Q: The target is a bacterial SDR family NAD(P)-dependent oxidoreductase.

Target sequence: MNAPSRTAIITGAGSGVGRAAALALHSEGYAVTLAGRREKTLEETATLASSSGERTLVIPTDVTDAGSVRKPV

Starting minibinder: QEKKGKLSLPFNLFEGGGNFEIYIFPPKVNESMVKEVFRILRKAFKTFLKENGFSEEEIEEKLKKFDKIFYIIFKKIFYQ

Predicted structure:
């Protein structure tokens, strides 16, 4: 199935346990939105999850966009 | 009892990778989905700890803390 039934937003997804959690959820078929302060590390996580960018979205999150992290679509 | 579709898992893991939060957004959240997410995250956390050189004793201790946090979160979601 190409349409994910579940979506996750992970903050701190650029490194550490947050990165590990994002990768694990992605490997189970979740669509993951990778949030954090540093776009480069978020992009690294996205690449580790899938070289094609499948089911990933990188959102560098500053304090000004807290609302967009809380509620996708 | 059905809950609005958001699961928030805030973790403060000073030794393992700091703070992160996970938000899950299906049309609704039920107990089986939350348990499935917990299992996935627990496995990821265990693998992370092994790869970062924590001893088996340290891993067991941190997984016990992880399990406690999940129980608290699970009660908050479903048992207010």
């Amino acid at each position: 199935m190409n349409a994910p039934s579940r979506t996750a937003i992970i903050t701190g997804a650029g490194s550490g346990v947050g990165r590990a959690a994002a990768l694990a959820l992605h490997s189970e078929g979740y669509a993951v939105t990778l949030a954090g302060r540093r776009e480069k590390t978020l992009e690294e996580t996205a690449t580790l999850a899938s070289s094609s960018g499948e089911r990933t979205l990188v959102i560098p999150t500053d304090v000004t966009d807290a609302g967009s992290v809380r509620k996708p679509v | 009892q059905e809950k609005k579709g958001k699961l928030s898992l805030p973790f403060n893991l000073f030794e393992g990778g700091g703070n992160f939060e996970i938000y899950i957004f299906p049309p609704k959240v039920n107990e089986s989905m939350v348990k499935e997410v917990f299992r996935i995250l627990r496995k990821a956390f265990k693998t992370f700890l092994k790869e970062n050189g924590f001893s088996e004793e340290e891993i067991e201790e941190k997984l016990k803390k992880f399990d406690k946090i999940f129980y608290i979160i699970f009660k908050k979601i479903f048992y207010q």

A: All structures and binding outcomes here are computed predictions, and none comes from an assay.

Q: Binder K65, in helix 2, has no lasting contact with the target. What does K65D do to predicted binding?

A: Predicted binding weakens. D65 makes no lasting contact either, so the interface doesn't explain the loss. The starting design remains the template, the best so far, on which each new design is built.

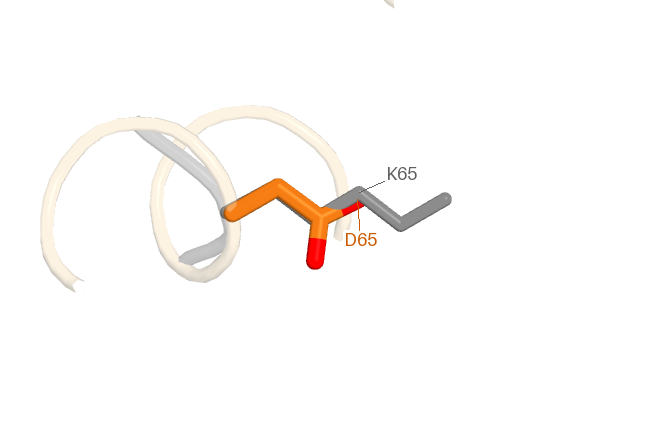
K65D, with no target residue near enough to draw; close-ups show the old side chain in gray, the new one in orange and any target residues in blue. These views use one predicted model apiece and draw its polar contacts as dashes; the text counts only contacts that most of the models share.

Q: Binder E36 forms a salt bridge with target R6, L41 rests on target A21 and L25, and F45 on target V17. Would skipping E36D/L41M/F45L mean missing a predicted gain?

A: No, computed binding declines, and the binder can't be placed reliably. A shorter acid may reach R6 less easily, and the reshaped hydrophobic side chains may fit less well, but no single replacement can be blamed.

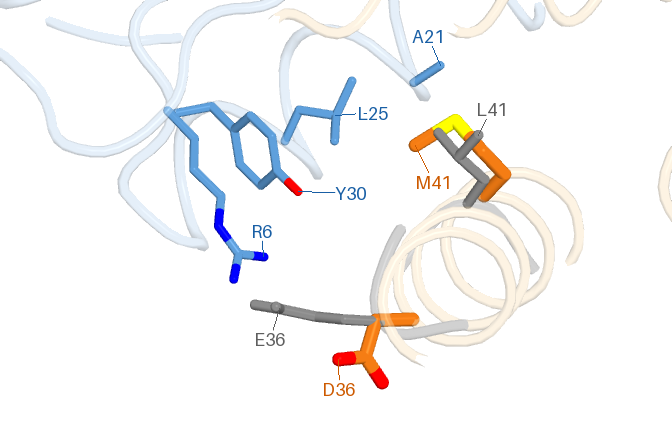
L41M and E36D beside target R6, A21, L25 and Y30.

Q: Binder F20 touches target V17 and G18, F25 pairs its backbone with target T7 and touches I9, and I40 lies against target A24, L25 and E28. Is modelled binding preserved in F20T/F25V/I40N?

A: No, it is predicted to fall sharply, with no dependable bound arrangement. All three replacements remove hydrophobic surface, and two add polar groups, which together probably undermines the packing.

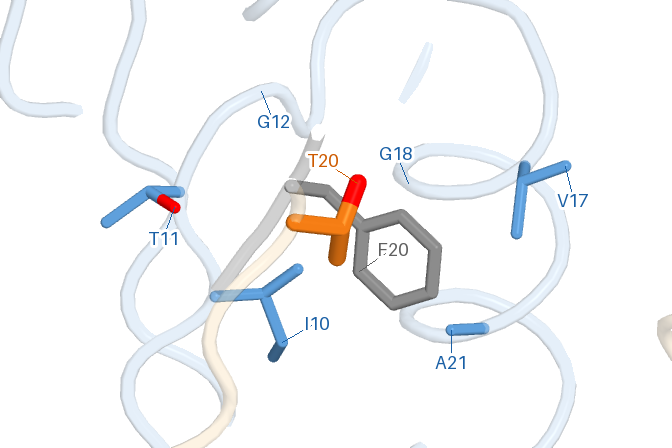
F20T among target I10, T11, G12, V17, G18 and A21.

Q: Binder P26 sits in a loop, without a steady target partner. How does P26A affect expected binding?

A: Expected binding increases, and this design becomes the template. A26 touches target R6, and binder R39 gains a salt bridge to target E28, although binder I22 loses target L25. Removing proline's backbone constraint may let the loop and the neighbouring helix settle differently.

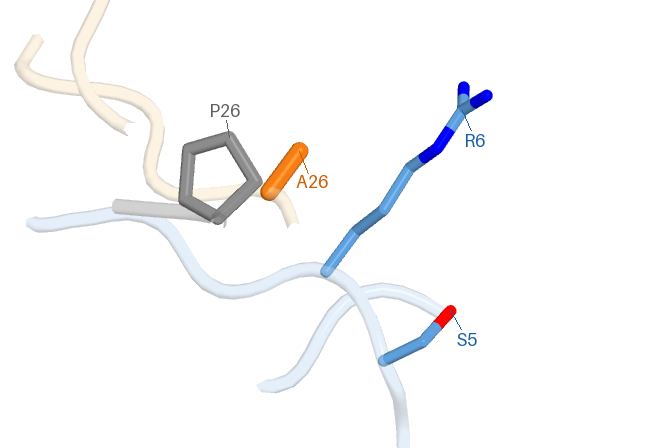
P26A next to target S5 and R6.

Q: In this template, binder F20 contacts target V17 and G18, M33 contacts target R6, and F48 contacts target G16 and V17. If I drop F20L/M33L/F48D, do I miss a better predicted binder?

A: Yes, keep it: modelled binding improves, and all three replacements join the template. Each new residue retains its predecessor's partners. Binder N19 gains a hydrogen bond to target T11 involving the backbone, while binder E36 gains one to target Y30 and no longer sits near the like charge of target E28. Those shifts may account for the gain, but the credit can't be divided among the replacements.

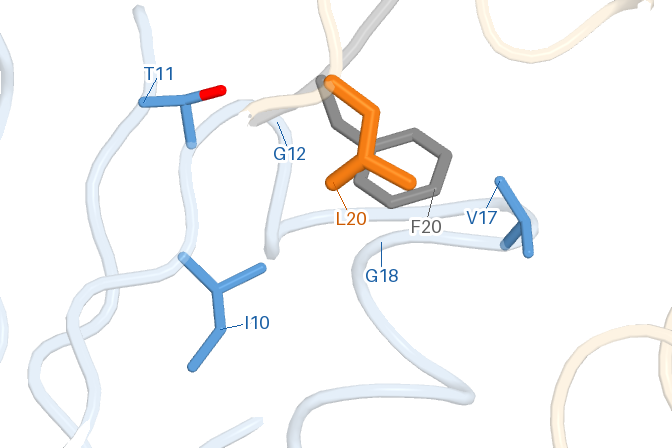
F20L with target I10, T11, G12, V17 and G18.

Q: Binder E21, in strand 2, lies against target T11 and makes backbone hydrogen bonds with it. Does predicted binding hold up with E21F?

A: No, predicted binding is reduced. The hydrogen bonds survive, but the packing against T11 goes. A rigid ring may fit beside this small polar residue less well than flexible glutamate does.

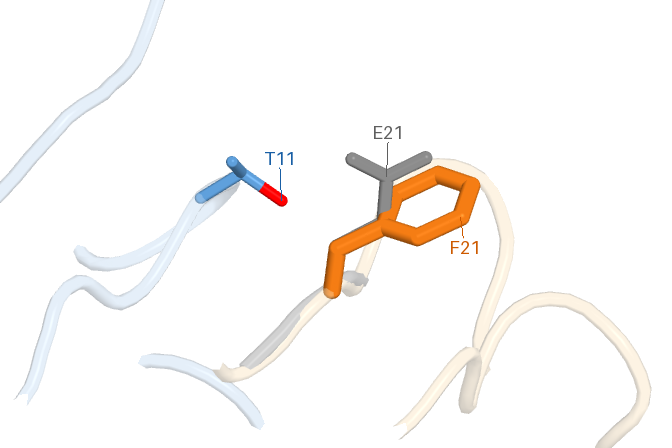
E21F beside target T11.

Q: Binder R39, in helix 1, forms a salt bridge with target E28. What is the computed effect of R39E?

A: Computed binding strength decreases. E39 finds no regular partner, and binder E36 loses its hydrogen bond to target Y30. Reversing a charge that complements E28 is the likely cause.

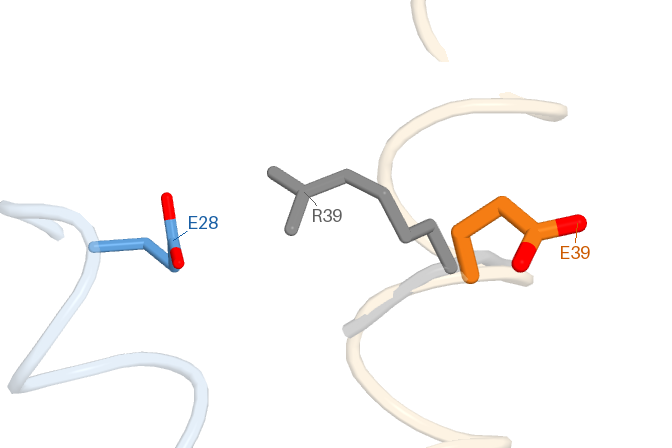
R39E near target E28.

Q: Binder L20, in a loop, rests on target V17 and G18. Would leaving out L20Y cost me a predicted improvement?

A: No, it is expected to bind about the same, so leucine stays. Y20 keeps V17 but not G18, and binder N19 loses its bond to target T11. The position seems to accommodate an aromatic ring as well as an aliphatic side chain.

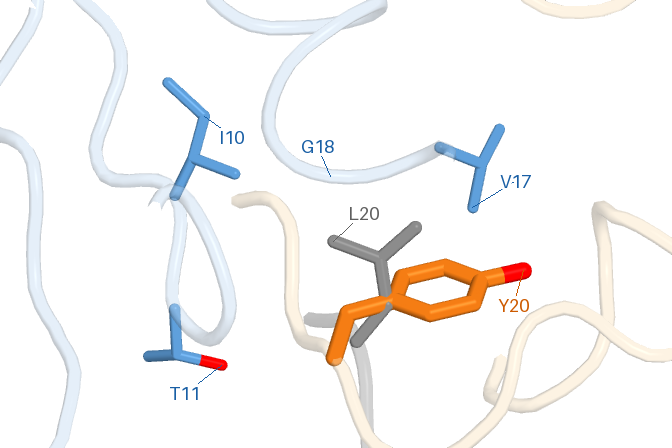
L20Y with target I10, T11, V17 and G18.

Q: Starting again from binder L20 against target V17 and G18, is modelled binding preserved with L20E?

A: No, modelled binding is greatly reduced, and no trustworthy placement emerges. Phenylalanine, leucine and tyrosine all offer a broad nonpolar surface. Glutamate probably brings a charge into a patch that can't compensate for the water it must shed.

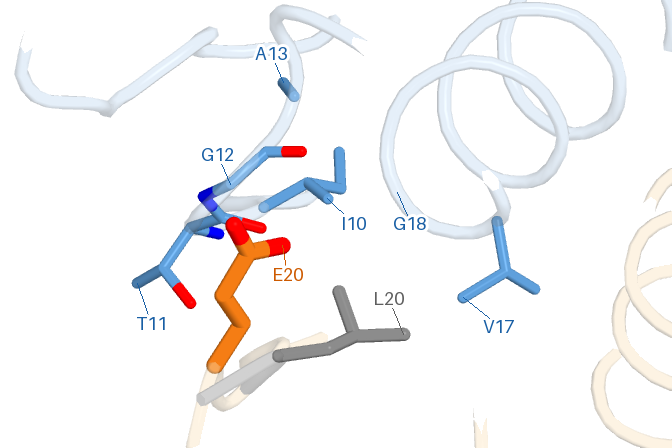
L20E laid onto the template's pose, with target I10, T11, G12, A13, V17 and G18.

Q: Binder I22 touches target I10, L33 touches target R6, and I40 touches target A24, L25 and E28. What impact is predicted for I22M/L33I/I40K?

A: Predicted binding drops steeply, leaving the binder's position uncertain. Lysine might seem a match for E28, but it would also bring charge against nonpolar A24 and L25. That is a plausible cause, though the other replacements may contribute.

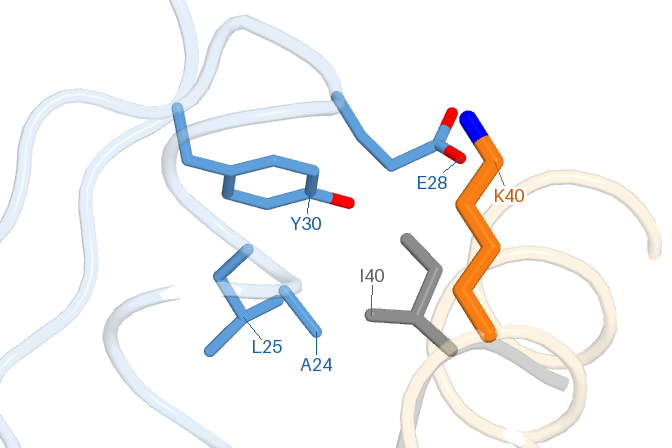
I40K laid onto the template's pose, with target A24, L25, E28 and Y30.

Q: Binder L49, in helix 1, makes no consistent target contact. Would I miss a predicted gain by setting L49W aside?

A: Yes, it is computed to bind better and becomes the template. W49 reaches target V17 and binder D48 picks up target A20, while binder L20 gives up target V17 and G18. The large indole probably spans a gap that leucine can't.

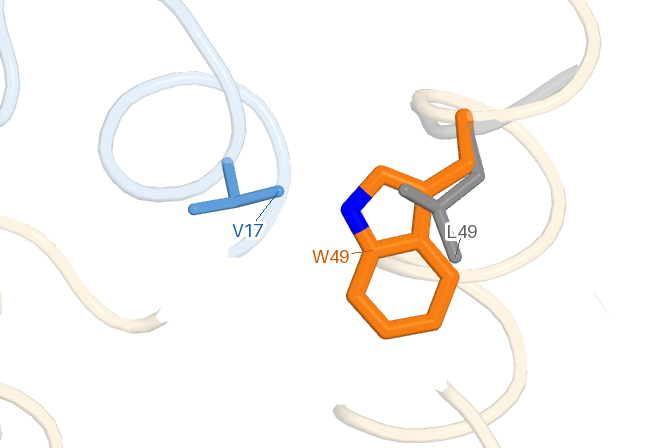
L49W beside target V17.

Q: Binder Y71, in helix 2, has no steady partner on the target. Is expected binding maintained with Y71A?

A: Yes, expected binding is essentially preserved. A71 has no such partner either, which suggests the ring matters little to the interface. The template keeps tyrosine.

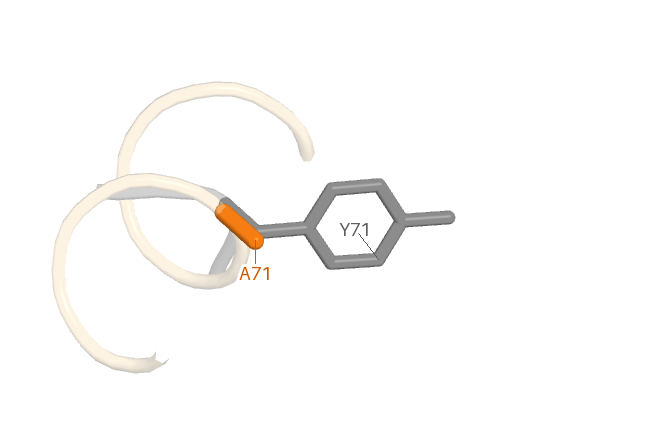
Y71A, with no target residue close enough to show.

Q: Binder D48 lies against target G16, V17 and A20. How does D48E change predicted binding strength?

A: Predicted strength is about the same, and D48 stays. E48 touches the same residues, so there appears to be room for a longer acid but no advantage to it.

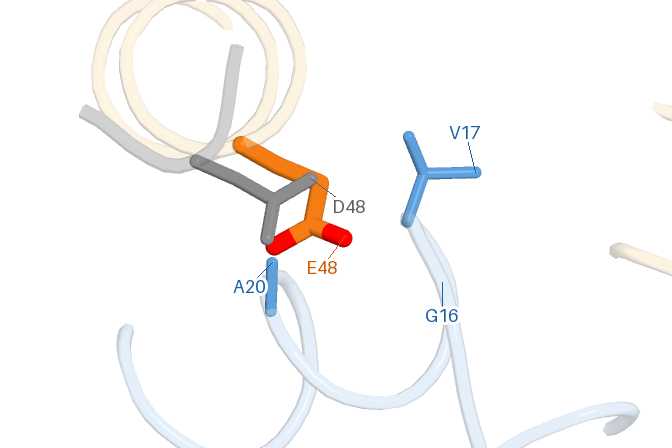
D48E with target G16, V17 and A20.

Q: Binder I40, in helix 1, covers target A24, L25 and E28. I'm tempted to drop I40V. Would I lose a better predicted binder?

A: No, modelled binding is similar, so isoleucine remains. V40 holds A24 and E28 but loses L25, and binder E36 comes near the like charge of target E28. Valine's branched, nonpolar shape apparently preserves enough of the fit.

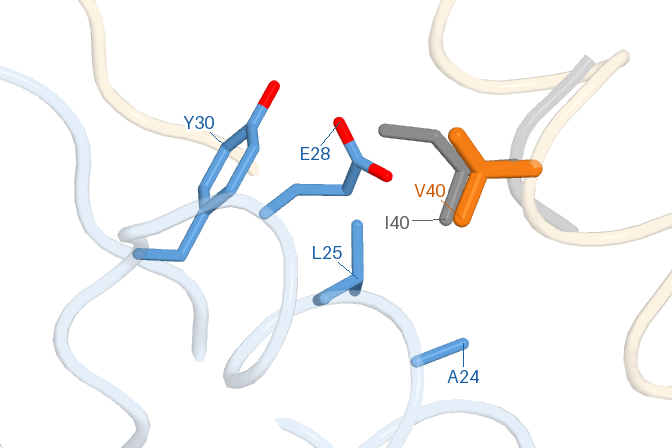
I40V among target A24, L25, E28 and Y30.

Q: Binder F25, in strand 2, pairs its backbone with target T7 and leans on target I9. Does computed binding survive F25I?

A: Yes, computed binding is essentially unchanged, and the template stays as it is. I25 keeps the backbone bond but loses the I9 contact, suggesting that strand pairing matters more here than the ring does.

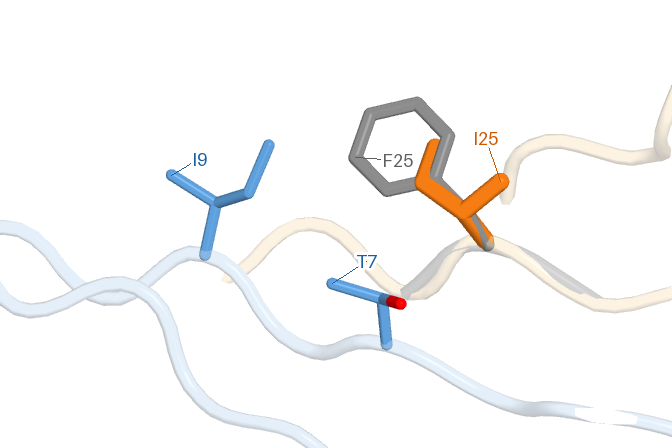
F25I beside target T7 and I9.

Q: Binder L41, in helix 1, sits against A21 and L25 on the target's helix. What is the predicted impact of L41K?

A: Predicted binding decreases greatly, and the complex has no reliable arrangement. Lysine would probably bury a charge between nonpolar helix faces with nothing to balance it.

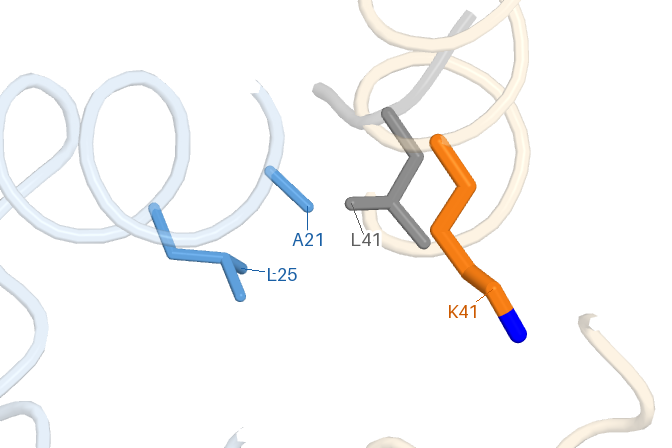
L41K with target A21 and L25.

Q: For that same binder L41, against target A21 and L25, would passing over L41Q mean missing a predicted improvement?

A: No, drop it: expected binding is far weaker. Q41 still touches A21 but loses L25, and binder W49 loses target V17. Since a neutral amide is also so costly, the position seems to need hydrophobic character, beyond simply lacking a charge.

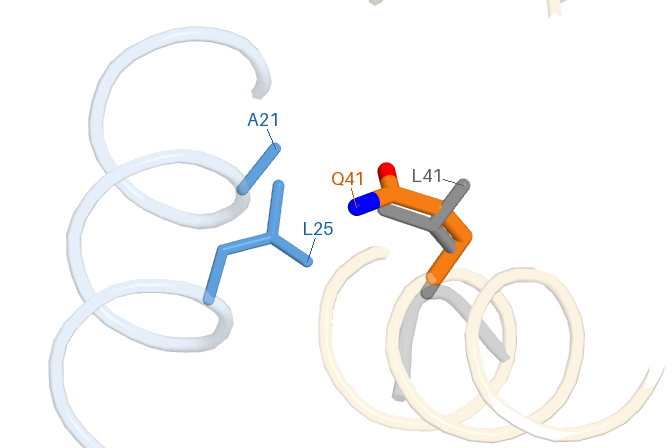
L41Q with target A21 and L25, the template laid onto the new pose.

Q: Binder F25 has its backbone bond to target T7 and its contact with target I9, while binder F11, in a loop, and E57, in helix 2, lack lasting target contacts. Is modelled binding preserved in F11L/F25M/E57K?

A: No, modelled binding is reduced. M25 keeps both interactions and also nestles against T7, while L11 and K57 still have no regular target partner. The contacts don't explain the decline, and the replacements' effects can't be separated.

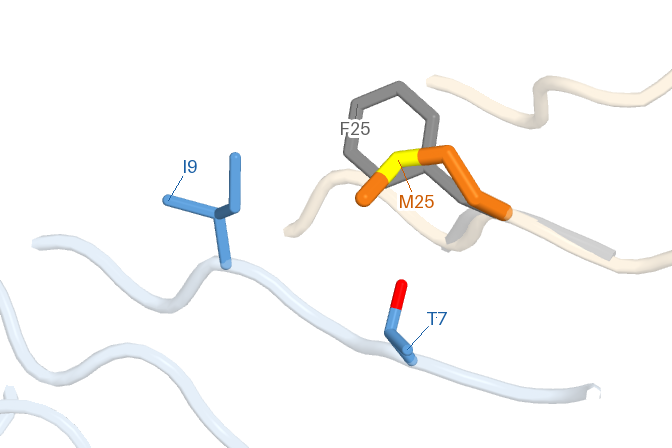
F25M next to target T7 and I9.

Q: Which design comes out best overall?

A: The template carrying F20L/P26A/M33L/F48D/L49W. It is predicted to bind far better than the starting design, and its interface is modelled with confidence.

Final sequence: QEKKGKLSLPFNLFEGGGNLEIYIFAPKVNESLVKEVFRILRKAFKTDWKENGFSEEEIEEKLKKFDKIFYIIFKKIFYQ

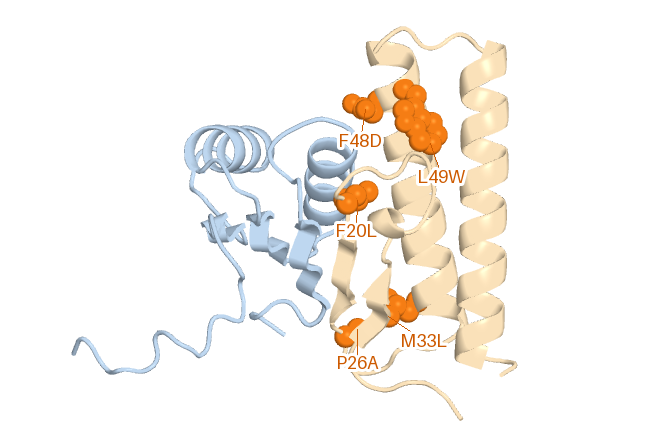
The whole final complex, with the target in pale blue, the binder in pale orange and the side chains that differ from the start as orange spheres.

Q: What does this target want from a binder?

A: The predictions favor a paired strand alongside a helix with a mostly hydrophobic face. In the strand, binder E21, Y23 and F25 make backbone hydrogen bonds with target T11, I9 and T7, respectively. Between them, nonpolar I22 meets target I10, and I24 meets target A8, L25 and Y30. Glutamate is favored over phenylalanine at binder position 21, while position 25 accepts phenylalanine or isoleucine.

On the binder's helix, the predictions favor leucine at 41 against target A21 and L25, and isoleucine or valine at 40 against target A24. Binder A44 meets target A20, while F45, an acid at 48 and the large ring of W49 gather around target V17. Complementary charges add to this packing, with binder E36 facing target R6 and arginine favored over glutamate at 39, near target E28. In the binder's loops, alanine is favored over proline at 26, and leucine or tyrosine suits 20.

Above all, the predictions argue against lysine or glutamine at 41 and glutamate at 20. Polar residues at 40 also look risky, though they appear only alongside other replacements. Even positions without target contacts need care, as the predicted loss with K65D shows.